# Mutations in a minibinder against thiamine diphosphokinase

The target was thiamine diphosphokinase from Balneolaceae.

Target sequence: MDVHAVIVSNGMAPKASLIKSETEKADLVIGADGGGNALLEQNISPDVVIGDLDSFIKPNKVHFELIHDPDQETNDLEKALKYASDQGAESCTVLGMYGLRMDHALKNISVLKQFTPKFKQLVFKDDRFSTWHISQKIEAKVEKGTVISLFPLSGKTSGIVTKGLKYSLDDESLENGLRDGTSNEASEELISVEVKEGDLVVFIENKGTVEVVYWR

Starting binder sequence: MSEPWLALIIIPSEPLSPEELAAKRRSALEFLREVLRRNGLADEVEIHDDGNPYKIFVRSVRPR

Predicted structure:
Amino acid sequence: MDVHAVIVSNGMAPKASLIKSETEKADLVIGADGGGNALLEQNISPDVVIGDLDSFIKPNKVHFELIHDPDQETNDLEKALKYASDQGAESCTVLGMYGLRMDHALKNISVLKQFTPKFKQLVFKDDRFSTWHISQKIEAKVEKGTVISLFPLSGKTSGIVTKGLKYSLDDESLENGLRDGTSNEASEELISVEVKEGDLVVFIENKGTVEVVYWR
Amino acid sequence: MSEPWLALIIIPSEPLSPEELAAKRRSALEFLREVLRRNGLADEVEIHDDGNPYKIFVRSVRPR
């Protein structure tokens, strides 16, 4: 049985419709600290709330597991992702990881990189984008005009070949601090991004129905 | 040695009815098969359906 986990993290609470639609798809629902509050406000009982629990407002009756993990070397999203992996989740969607402190959002993007290899699929979703970390290839079926941003998180990324993007790359490089591919867009319904060395963070706008195929 | 690992995910911007989702899943499977064909993977992997209508995983068919 392939387990799908959904984690609500303690950044800006997602829209109610996003929380409800994603948790309805999940076999395992996890609140990362204050993310547990967002779930309970929507009358969704998580299976577990994990973290240092300093932001979680404990209800009078708890019908889910509480895991206090006070480790200061990891953030609560890392703890939740490790828990999901240890429970045998093969895929994971994370909500509520941005929108408050920017230093936390940057750390969470690093956590995306760190944990992508632990799952067959890991994606961050907010109201506007799905966010992916790739080191090989991603292909997608999208509407023309869908915003697609390419960000070279780890430094220089080389041998980039794109198809179906307005601003194409043909065996070119991107480098953090020098050149990035933010605010690109689909010029065709079929797009692809392939890298030879390094990695990219890829943002795909939530427009119509997006179908994503990626290699880890 | 790492295997190629490939997954298809359907990400609607609006909730889909069960009938709409089934139609999108059929279209997504066609897209996935075309991606596999274009990349020379049609005989290298098998599609694994885990019951989640928004996701499709593939597995290598080569022996372990």

Nothing was tested in the laboratory; all structures and effects on binding are model predictions.

## 1. Mutant F57E

F57, on the binder's third strand, lay against target D2, S91 and K120. With glutamate in its place, the modelled interface improved, and the mutant became the parent sequence. E57 gave up the ring's packing and sat near the similarly charged target D2, so its contacts did not explain the gain.

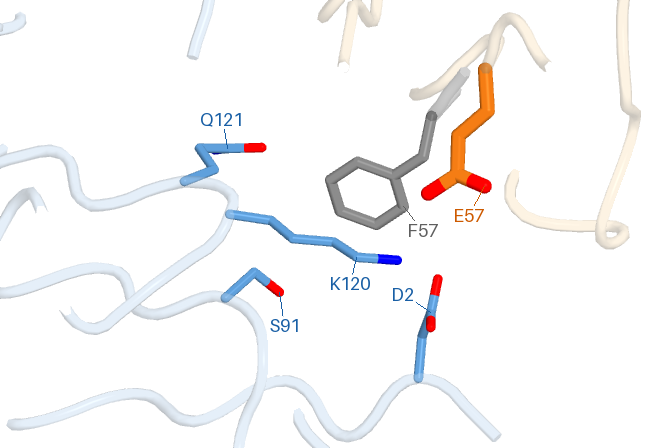
F57E beside target D2, S91, K120 and Q121, with the old side chain gray, the new one orange and target residues blue. In every panel, a dashed line is a polar contact in that particular model; the text goes by what most predictions agree on, which may be fewer bonds.

## 2. Mutant S2D

S2, in the binder's N-terminal loop, had no persistent contact with the target. Aspartate left predicted affinity essentially unchanged and was not retained. It also stayed clear of the target, which probably made the added charge unimportant.

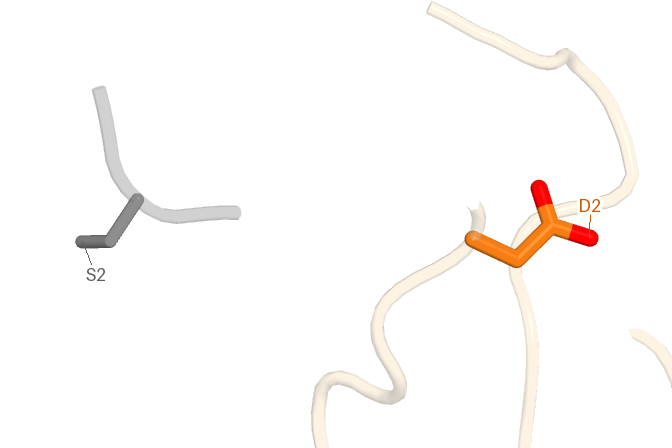
S2D, with the old binder superimposed on the new pose and no target residue near enough to show.

## 3. Mutant E3D

The binder's next loop residue, E3, only grazed target R216. The modelled interface held steady when it was shortened to aspartate, and the parent sequence was kept. D3 made no lasting contact, suggesting that the marginal one had contributed little.

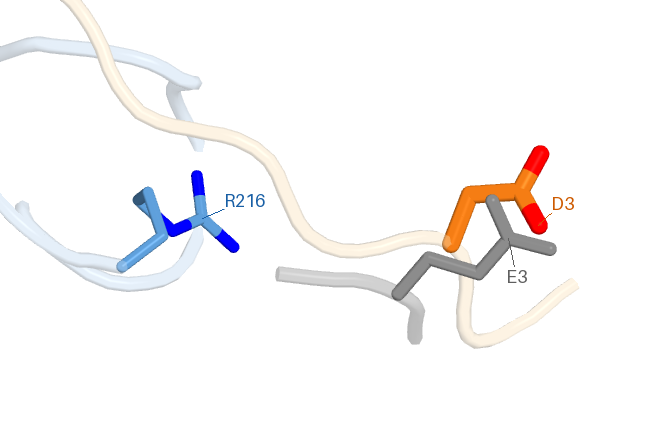
E3D near target R216.

## 4. Mutant Y54G

Y54, in a binder loop, rested against target K25. Glycine was expected to reduce affinity sharply and was rejected. The contact disappeared, as did a backbone hydrogen bond between binder W5 and target R216. The ring may have supported the pose by covering the lysine's hydrocarbon stem, and glycine may also have loosened the loop.

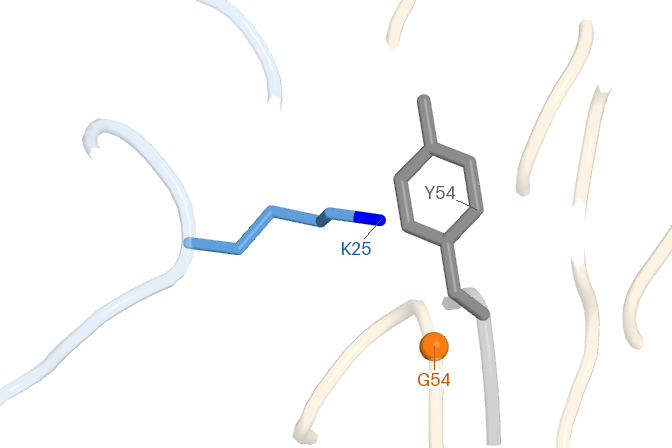
Y54G beside target K25.

## 5. Mutant S2T/A28K

Binder S2 lay free of the target, while A28, on the helix, sat against target E211. The modelled interface deteriorated severely, and both mutations were discarded. The binder could no longer be placed reliably, leaving no new contacts to interpret. Since position 2 had tolerated aspartate, crowding by lysine at 28 seemed the likelier cause, although neither mutation was tried alone.

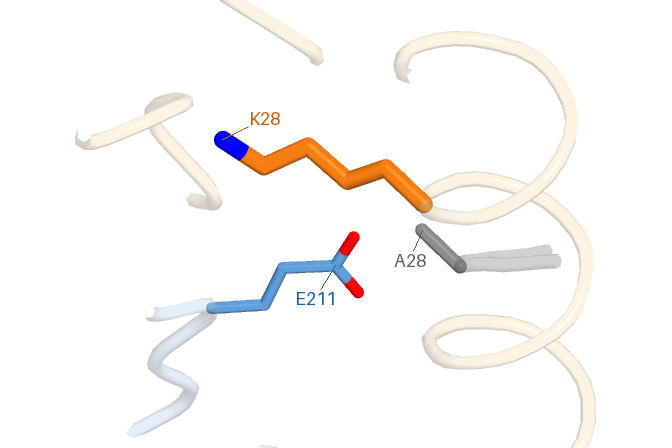
A28K beside target E211.

## 6. Mutant A7I/K55R

A7, on the binder's first strand, formed a backbone hydrogen bond with target Y214; K55, on the third, made only glancing contact with target D2. Together the mutations were expected to enhance affinity, and both entered the parent sequence.

I7 kept the backbone bond and added packing against target K120. R55 formed a salt bridge with target D2 and hydrogen bonds to target S91 and Q121, while binder E3 gained a salt bridge with target R216. Isoleucine's nonpolar bulk and arginine's branched polar head could each have helped, but their shares were not separated.

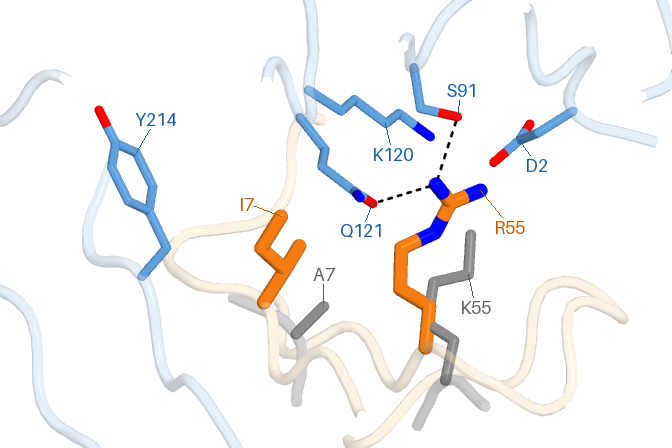
A7I and K55R among target D2, S91, K120, Q121 and Y214.

## 7. Mutant L8G

L8, on the binder's first strand, leaned on target V213. The modelled interface deteriorated with glycine, so leucine stayed. G8 merely skimmed target V212 and V213, and the contact between binder I11 and target V210 was among those lost elsewhere. Leucine may have helped to seat the strand against the target.

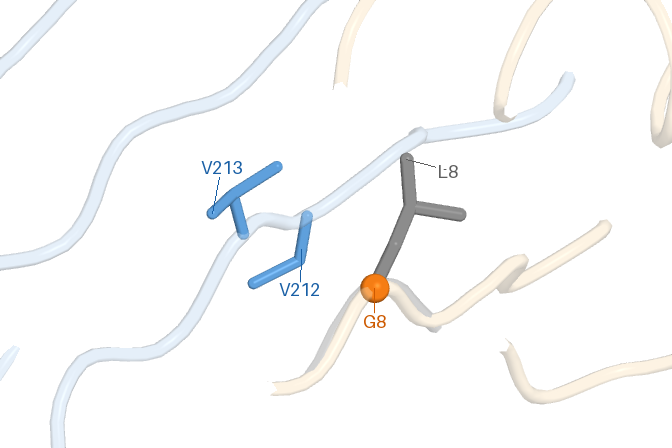
L8G beside target V212 and V213.

## 8. Mutant W5E

W5, in the loop before the binder's first strand, held target R216 through a backbone hydrogen bond. Glutamate had no appreciable effect on predicted affinity and was not adopted. The bond survived, consistent with a position that now contributed mainly through its backbone.

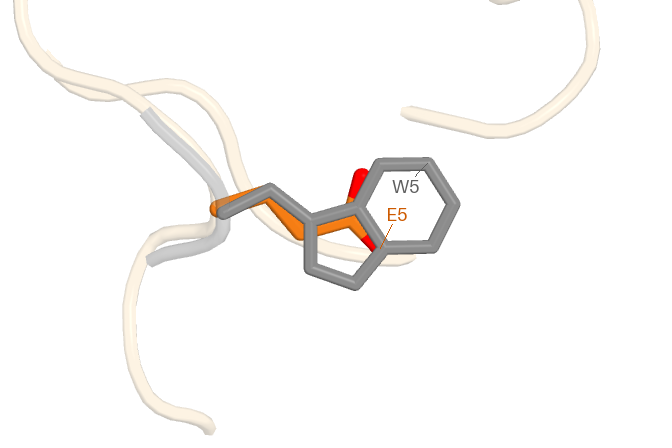
W5E, with no target residue close enough to be drawn.

## 9. Mutant L36I

L36, on the binder's helix, had no regular contact with the target. On its replacement by isoleucine the modelled interface improved, making this the new parent sequence. I36 did not engage the target either. However, binder S13, F31 and L32 gained contacts with target K207, E139 and V213, respectively, while binder L8 eased away from V213. The benefit was probably indirect, perhaps through a shift in how the helix sat.

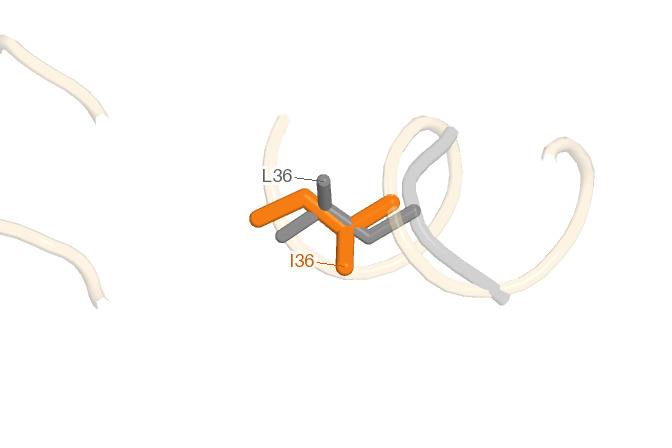
L36I, with no target residue within drawing range.

## 10. Mutant I7E/K24R

Binder I7 lay against target K120 and R216 and was backbone-bonded to target Y214; K24, on the binder's helix, touched target T209. This pair was expected to reduce affinity greatly and was dropped. R24 kept its contact and added a salt bridge with target E211, whereas E7 retained only the backbone bond. Lost packing at position 7 was a plausible cause, though this mutant alone could not establish it.

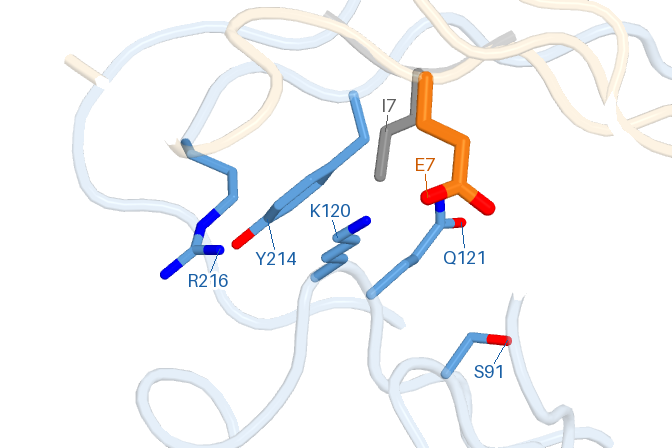
I7E among target S91, K120, Q121, Y214 and R216.

## 11. Mutant L8V

In the current parent sequence, binder L8 lightly brushed target E211, V212 and V213. Valine caused the modelled interface to deteriorate markedly and was rejected. V8 did contact target V213, but binder L32 lost its hold on that residue, and binder N39 lost its hydrogen bond to target E139. Taken with the glycine result, this suggested that leucine's length helps to position neighboring parts of the binder.

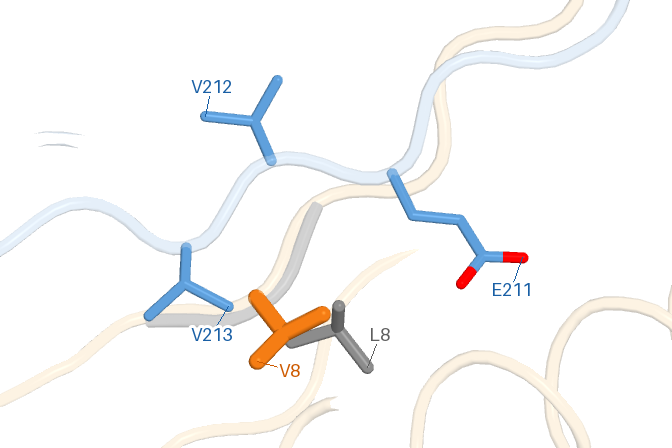
L8V beside target E211, V212 and V213.

## 12. Mutant I9M

I9, on the binder's first strand, nestled against target Q121 and W132 and formed a backbone hydrogen bond with target V212. The modelled interface was about as good with methionine, and isoleucine was kept. M9 preserved these interactions and added packing against V212, so the site apparently accepted either hydrophobic shape.

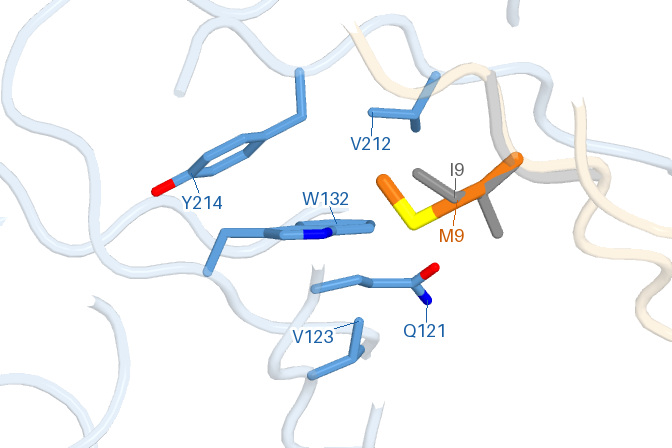
I9M among target Q121, V123, W132, V212 and Y214.

## 13. Mutant I7E/I9M

Along the binder's first strand, I7 contacted target K120 and R216, and I9 contacted target Q121 and W132. Changing both was expected to reduce affinity substantially, and the parent sequence stood. The backbone bonds persisted, but E7 lost its packing and M9 no longer reached target W132. Because I9M alone had been neutral, suspicion fell on I7E.

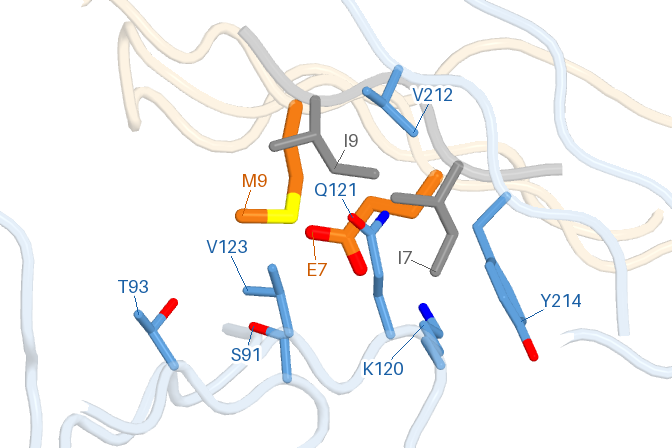
I7E and I9M among target S91, T93, K120, Q121, V123, V212 and Y214.

## 14. Mutant I9M/E14Q

Binder I9 sat against target Q121 and W132, while E14, in the following loop, formed a salt bridge with target K15. Predicted affinity hardly moved, and neither mutation was carried forward. M9 extended its packing to target V212 and Y214, and Q14 lost touch with the target. With methionine already tolerated alone, the salt bridge appeared dispensable.

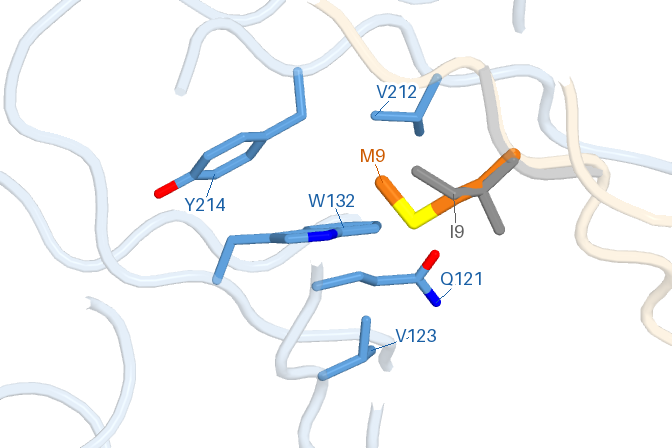
I9M surrounded by target Q121, V123, W132, V212 and Y214.

## 15. Mutant I7E

Binder I7, which lay against target K120 and R216, was here mutated alone. The modelled interface deteriorated steeply, and isoleucine remained. E7 kept the backbone bond to target Y214 and gained a hydrogen bond to target Q121, but lost the packing and formed no salt bridge with either basic residue. This mutation was thus sufficient for a large loss, probably because the site favors nonpolar contact with the stems of those side chains.

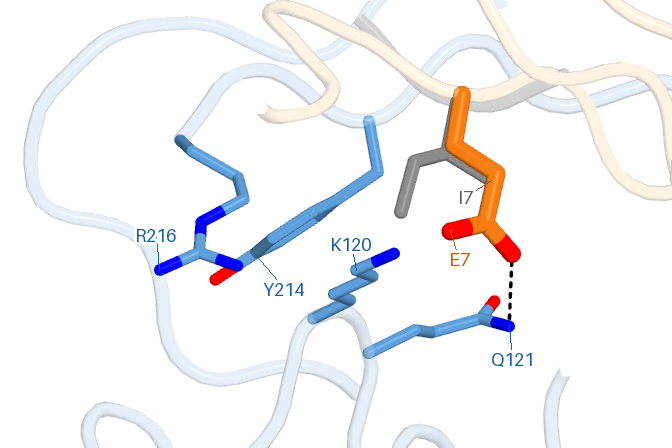
I7E beside target K120, Q121, Y214 and R216.

## 16. Mutant L6F

L6, on the binder's first strand, fitted against target V213 and W215. Phenylalanine was expected to reduce affinity and was not kept. F6 touched the same residues, but binder F31 and N39 lost contacts with target E139, and binder L32 with target V213. The larger ring may have nudged the helix out of place.

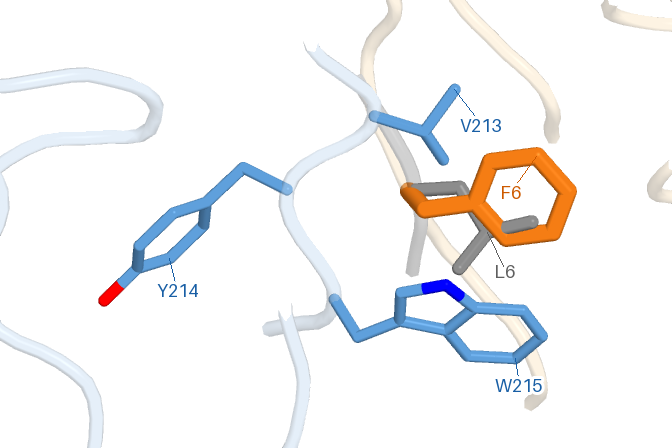
L6F beside target V213, Y214 and W215.

## Final design and target preferences

The best design was mutant 9, carrying A7I, L36I, K55R and F57E. Its interface was confidently modelled and greatly improved over the starting one.

Final binder sequence: MSEPWLILIIIPSEPLSPEELAAKRRSALEFLREVIRRNGLADEVEIHDDGNPYRIEVRSVRPR

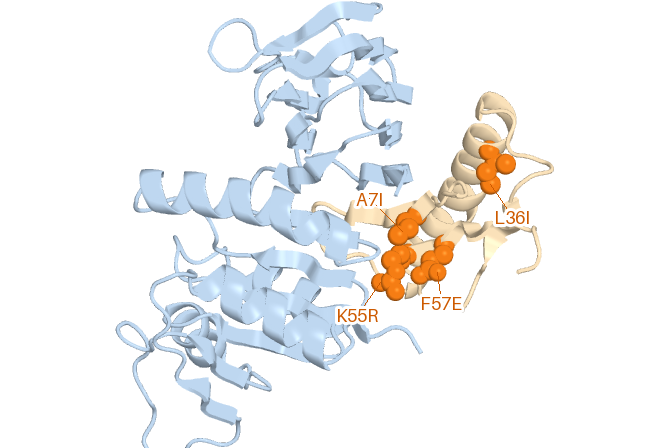
The final complex, with the target pale blue, the binder pale orange and side chains that differ from the start as orange spheres.

The predictions favor a binder strand, with its flanking loops, that pairs through backbone hydrogen bonds with target G208 to R216. Its side chains should be aliphatic: leucine at 6 and 8, isoleucine at 7 against target K120 and R216, and isoleucine or methionine at 9 against target W132. Binder I11 also contacted W132 but was never varied.

On the binder's helix, F31, L32 and V35 covered target V213 and its surroundings, while R38 and N39 made polar contacts with target E139; these too were not varied. Isoleucine was preferred at 36, and a small residue is probably safest at 28. Elsewhere, the models favor Y54 against target K25, R55 (introduced together with I7) paired with target D2, and E57, which formed a salt bridge with target K120 in the final complex.

Binder positions 2, 3, 5 and 14 tolerated the polar replacements tried. The predictions argue against phenylalanine at 6, glutamate at 7, glycine or valine at 8, glycine at 54 and, less certainly, lysine at 28.